Side-chain choices in a minibinder against a Planctomycetia carboxypeptidase regulatory-like domain

An arginine on a β-strand, flanked by a glutamate and a leucine, is the most distinctive residue of this site, which spans several strands and nearby loops. The target is a carboxypeptidase regulatory-like domain-containing protein from Planctomycetia, possibly just one domain of it, and the binder was a 72-residue miniprotein. Every structure and effect described here came from a computed prediction of the interface, and none was measured.

Target sequence: MHKQLFVLLLLASLGCAPSAGGPPLITTKGTVTWNGAPLEEGRILFRETAGDKRAYSALIEKGNFTIETTAGNMRVEITASRLIPGKFDTSNITPEPMGEMYIPEKYNSLSELTHDVAKGAPDPAFALTE

Starting binder: MKIKVEISDKYYYPGFKTKTLKLLKKDKDGYYHVEDEDGIKFKVHRDYVFYDSQGKLHIQLTKKEYNELRNQ

Co-folded model of the target and the binder:
């Protein structure tokens, strides 16, 4: 079984794994496409819809993600940003490149995407469009 | 415990800046009480708190949200 006491027993343990822990974690691997192509770079969040409503996050790389969560129904949010060519934030002394989060709100703040996390569940595939 | 604050704004994705916060406590209303490197104490609702793939707590705030929370 996997290590699980990070929430209840503080993060620093001195060389011994505690014998009791939080709920077991399940690995979910999945894919994300944007307008038919793999989402090159982004972030995915799973939030429990019940119980403690814990949230878990992972990076999306080349349309793929791997995330470890508890079992159960999850609300899913997906975000990705890109640089706006030639635009800079000049509110600071040193100008910084400006970016934009370009995934529509229907896939994040207003998301209705879900996934049921369970051992043996099919790998999710999220196909996002404008 | 240290919690990374990932300051991301819809305009700054590739240049987001991570800040480290000290976790002071988690209260019954779902807020995490934190202290930044300048000693400013504030609280962050659990909606902005995530567990990463290593089981560590991770906060994602926009730059605006971070500044607003610190100035209350």

Each design was made from the best design so far and compared with it. Substitutions always refer to the binder.

Design 1. E6L/S8W changed two residues in the first strand of the starting binder, which had no reliable placement on the target. The pair was computed to be strongly favorable and became the best design so far. W8 packed against target R43 and M101, while L6 grazed R43. A broad indole ring suits both a flat guanidinium group and a flexible methionine, so it may have provided an anchor, although neither substitution was tested alone.

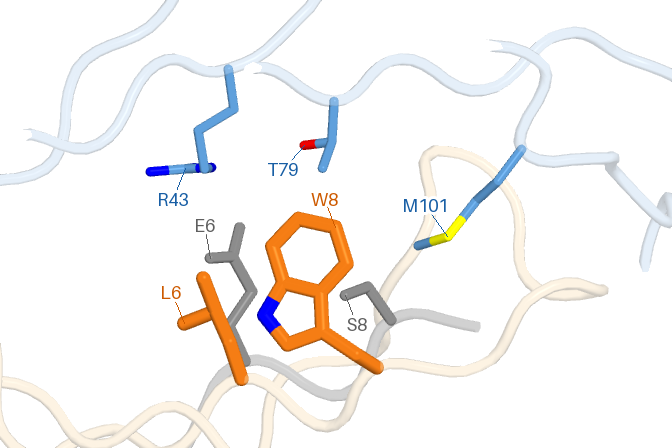
E6L/S8W near target R43, T79 and M101, with old side chains in gray, new ones in orange and target residues in blue. In every panel, a dashed line is a polar contact in that particular model; the description keeps to bonds found in a majority of the models.

Design 2. Y12P replaced a loop tyrosine whose backbone hydrogen-bonded to target S81. This was computed to be highly unfavorable and was dropped. The binder no longer docked convincingly. Proline lacks an amide hydrogen and restricts backbone angles, and either property could have disturbed this loop.

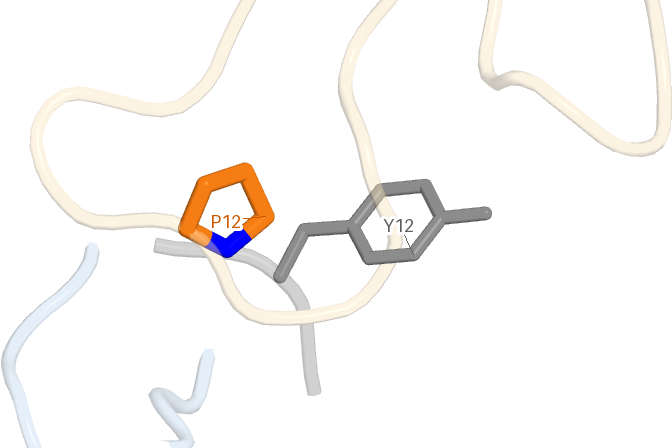
Y12P, with no target residue close enough to be drawn.

Design 3. W8I/D9L exchanged the tryptophan lying against target R43 and M101, along with a loop aspartate that brushed M101. The computed effect was very unfavorable, and both were discarded. No dependable complex remained. Isoleucine is hydrophobic but probably cannot cover the same surface as an indole, though D9L may share the blame.

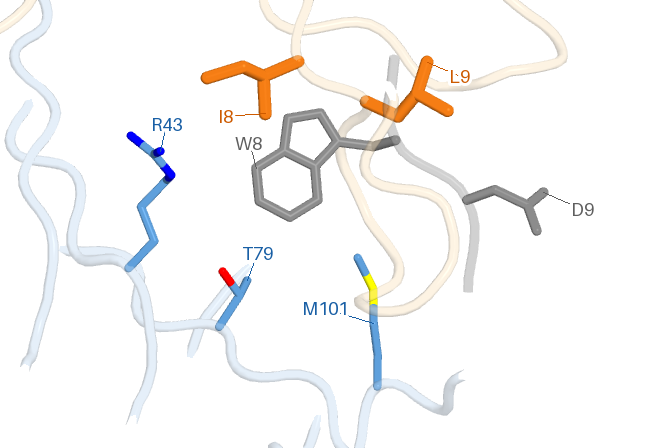
W8I/D9L laid onto the earlier pose, near target R43, T79 and M101.

Design 4. Y13K/P14Y altered two loop neighbors. Y13 hydrogen-bonded to target E41 and packed against target S81, R82 and L83, while P14 only skimmed E41 and S81. Together they were computed to be strongly unfavorable and were not kept. The binder's placement became uncertain, plausibly from losing the tyrosine's packing, the proline's rigidity, or both.

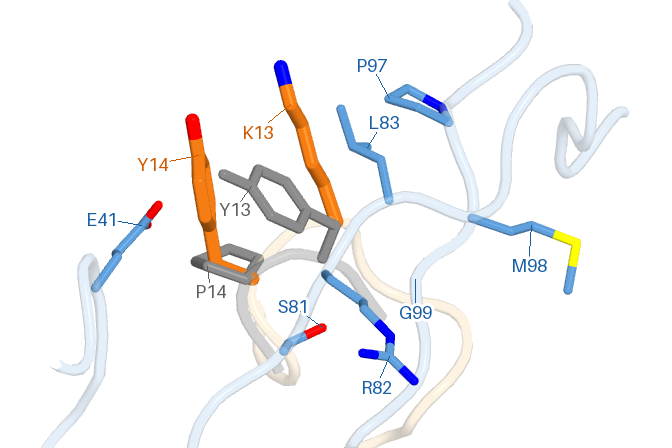
Y13K/P14Y laid onto the earlier pose, near target E41, S81, R82 and L83.

Design 5. Y51F/Q60L removed polar groups from two strands. Y51 rested on target R54 and Y56 and paired its backbone with target A55 and S57, and Q60 hydrogen-bonded to S57. The combination was computed to be unfavorable and was set aside. F51 kept the tyrosine's contacts, but L60 lost the bond to S57 and just reached target R43. Elsewhere, the bonds from binder Y12 to target S81 and binder Y13 to target E41 disappeared, suggesting a shift across the interface that cannot be assigned to either substitution.

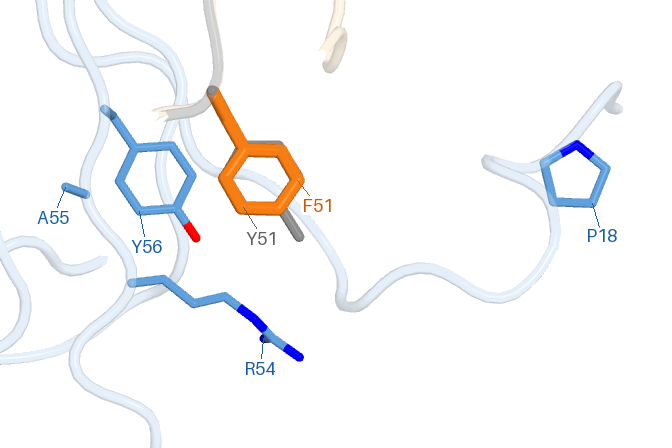
Y51F beside target R54, A55 and Y56.

Design 6. K10N/K28Y replaced two loop lysines. K10 made a backbone-to-backbone hydrogen bond with target M101, whereas K28 had no consistent target contact. The pair was computed to be very unfavorable and was dropped. No clear binding mode survived. Asparagine could in principle make the same backbone bond, so the contacts alone do not explain this.

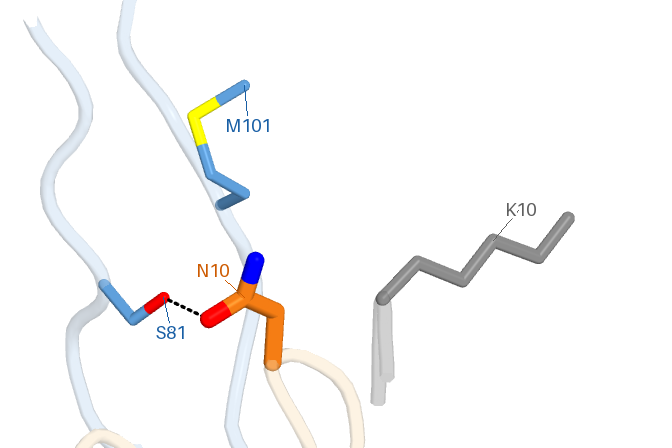
K10N near target S81 and M101.

Design 7. D47E/N67E lengthened a loop aspartate whose backbone hydrogen-bonded to target R47, and changed a helix asparagine with no lasting target contact. This was computed to be favorable, giving a new best design so far. E47 kept the backbone bond and E67 stayed off the interface. Extra negative charge might suit this arginine-rich surface, but no new contact accounted for the gain.

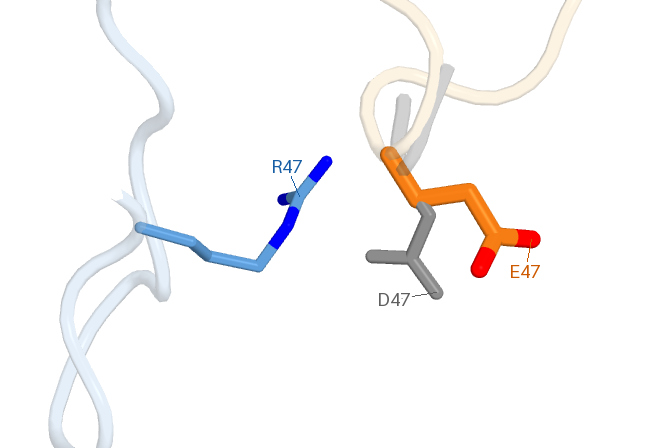
D47E beside target R47.

Design 8. F16L/Y51H changed two aromatic strand residues, F16 against target R43 and Y51 against target R54 and Y56. The outcome was computed to be highly unfavorable, and neither was retained. The binder had no settled position. Leucine has no flat face to offer an arginine, and histidine is smaller and more polar than tyrosine, so packing may have suffered at either spot.

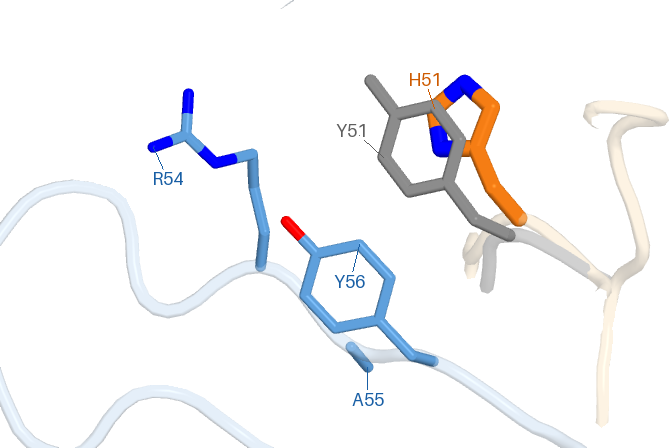
Y51H laid onto the earlier pose, near target R54, A55 and Y56.

Design 9. Y12N/Y51F changed the tyrosine with a backbone bond to target S81 and the one paired with target A55 and S57. These were computed to be strongly unfavorable and were discarded. No trustworthy complex formed. F51 had preserved its local contacts in design 5, which casts some suspicion on N12, but both designs containing F51 fared worse.

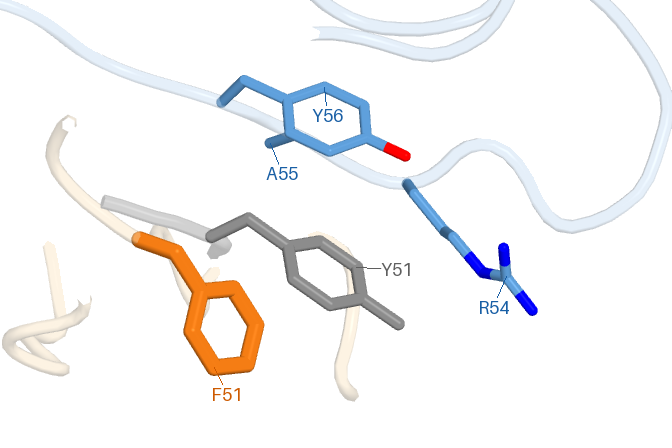
Y51F near target R54, A55 and Y56.

Design 10. G15S added a side chain to a loop glycine in light contact with target S81 and M101. Small as it was, the change was computed to be very unfavorable, so glycine stayed. The docked arrangement became unreliable. The loop may need backbone angles that glycine adopts most easily, or there may be no room for a side chain.

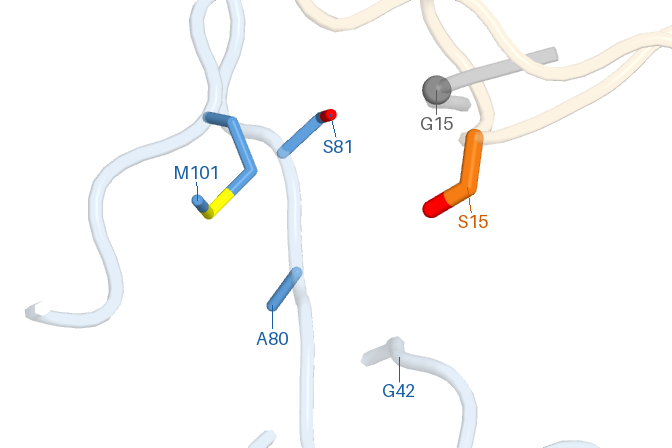
G15S near target G42, A80, S81 and M101.

Design 11. Y13E replaced only the tyrosine that bonded to target E41 and lay along target S81, R82 and L83. On its own it was computed to be highly unfavorable, and it was not kept. The binder again lacked a credible placement. Glutamate would put like charges together near E41, but the lysine in design 4 also fared badly, so loss of the phenol ring is the likelier common cause.

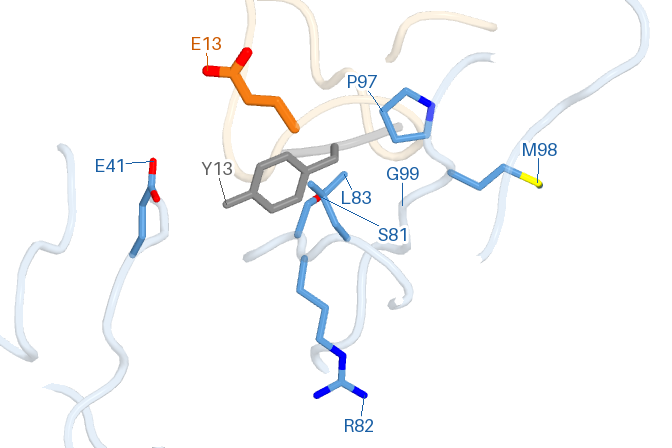
Y13E near target E41, S81, R82 and L83.

Design 12. Q60E put a charge on the glutamine that hydrogen-bonded to target S57. It was computed to be unfavorable and was dropped. Yet E60 kept that bond and added a salt bridge to target R43, so the contacts do not explain the result. Perhaps the cost of stripping water from a carboxylate outweighed the new pairing.

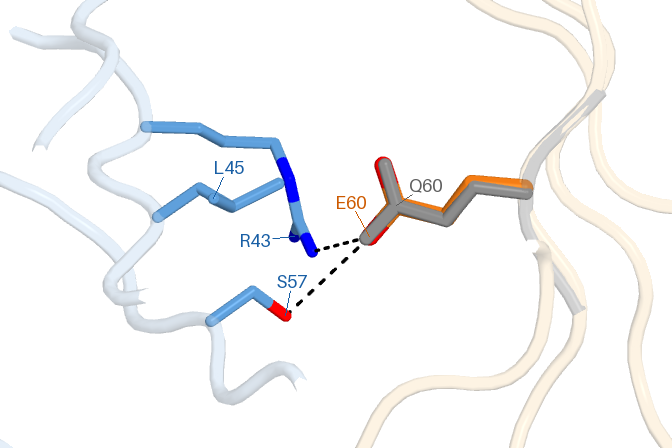
Q60E near target R43, L45 and S57.

Design 13. R46S shortened a loop arginine that hydrogen-bonded to the backbone of target D52. The computed effect was unfavorable, so arginine remained. S46 made no persistent target contact, presumably because it was too short to span the gap.

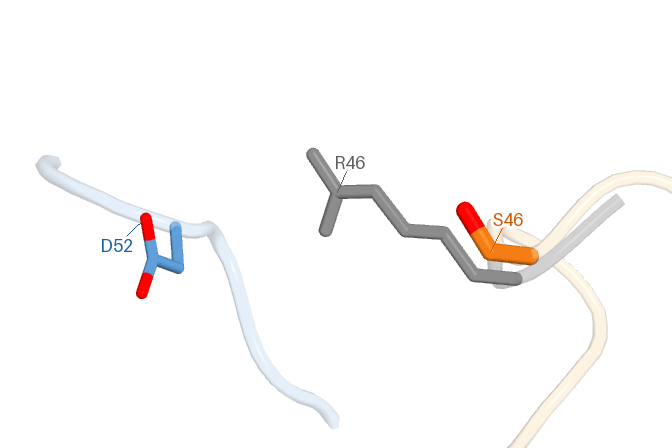
R46S near target D52.

Design 14. P14L/Y51S replaced the proline at the fringe of target E41 and S81, and the tyrosine resting on target R54 and Y56. Both were discarded after being computed to be strongly unfavorable together. No well-defined complex remained. Serine would give up the ring's packing and leucine would loosen the loop, and either could have been responsible.

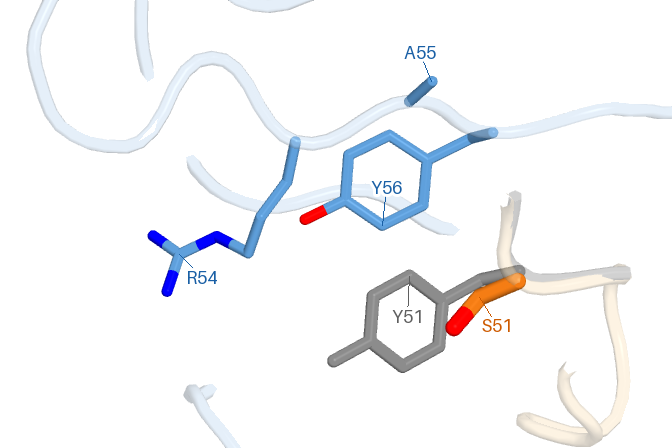
P14L/Y51S is represented by Y51S, laid onto the earlier pose near target R54, A55 and Y56.

Design 15. F16Y added a hydroxyl to the ring lying against target R43. This was computed to be favorable and became the best design so far. Y16 kept the packing and gained a hydrogen bond to R43, the likely source of the improvement. That came despite the loss of binder F50's packing on target L45 and binder Q60's bond to target S57.

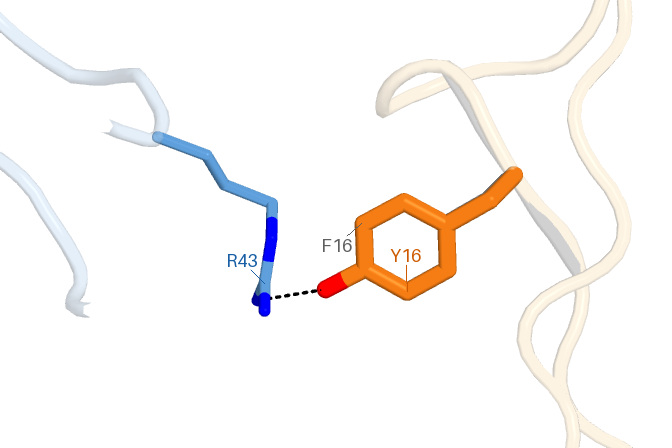
F16Y beside target R43.

Design 16. Y11K/Y12S replaced two loop tyrosines. Y11 packed against target M98 and bonded backbone to backbone with target G99, while Y12's backbone bonded to target S81. The pair was computed to be favorable and was kept. Both backbone bonds survived, although the M98 packing did not. Binder Y13 gained packing and a backbone bond with target P97, binder K10 traded its backbone bond to target M101 for packing, and binder Y16 stopped packing on target R43 but kept its hydrogen bond. Shedding two bulky rings may have let the loop settle differently.

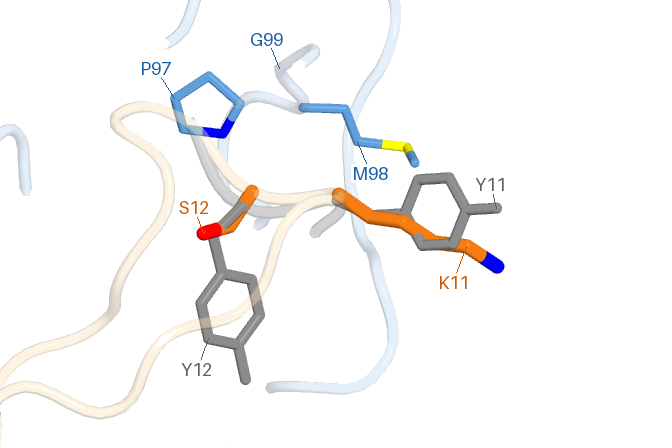
Y11K/Y12S near target P97, M98 and G99.

Design 16 was the best overall, carrying E6L/S8W/Y11K/Y12S/F16Y/D47E/N67E. It was computed to be far more favorable than the start, with a confidently predicted interface. Binder F50's packing on target L45 and binder Q60's bond to target S57 were present again.

Final binder: MKIKVLIWDKKSYPGYKTKTLKLLKKDKDGYYHVEDEDGIKFKVHREYVFYDSQGKLHIQLTKKEYEELRNQ

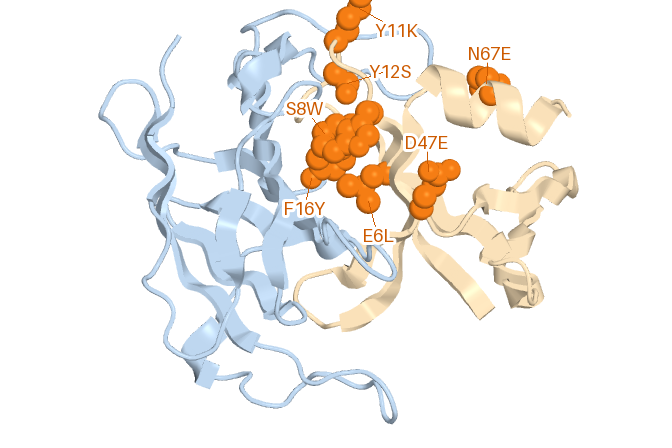
The whole final complex, with the target in pale blue, the binder in pale orange and side chains that differ from the start as orange spheres.

For this target, the predictions favored aromatic residues at several binder positions: W8 against target R43 and M101, Y16 hydrogen-bonding to R43, and Y13 bonding to target E41 while covering target S81 to L83 and P97. In a second patch, binder F50 and Y51 lay along target R54 to S57, with Y51 pairing backbone to backbone. Around these, the favored design had a long R46 reaching target D52, a neutral Q60 at target S57, and K17 in a salt bridge with target E96, though K17 was never varied. Binder positions 11, 12 and 47 bonded through their backbones, and K11 and S12 showed that the first two needed no ring.

The predictions argued against proline at binder position 12, glutamate at 13 or 60, and serine at 15 or 46. Replacing W8, K10, P14 or Y51, or putting leucine at 16, also looked risky, although those substitutions were only tested in pairs.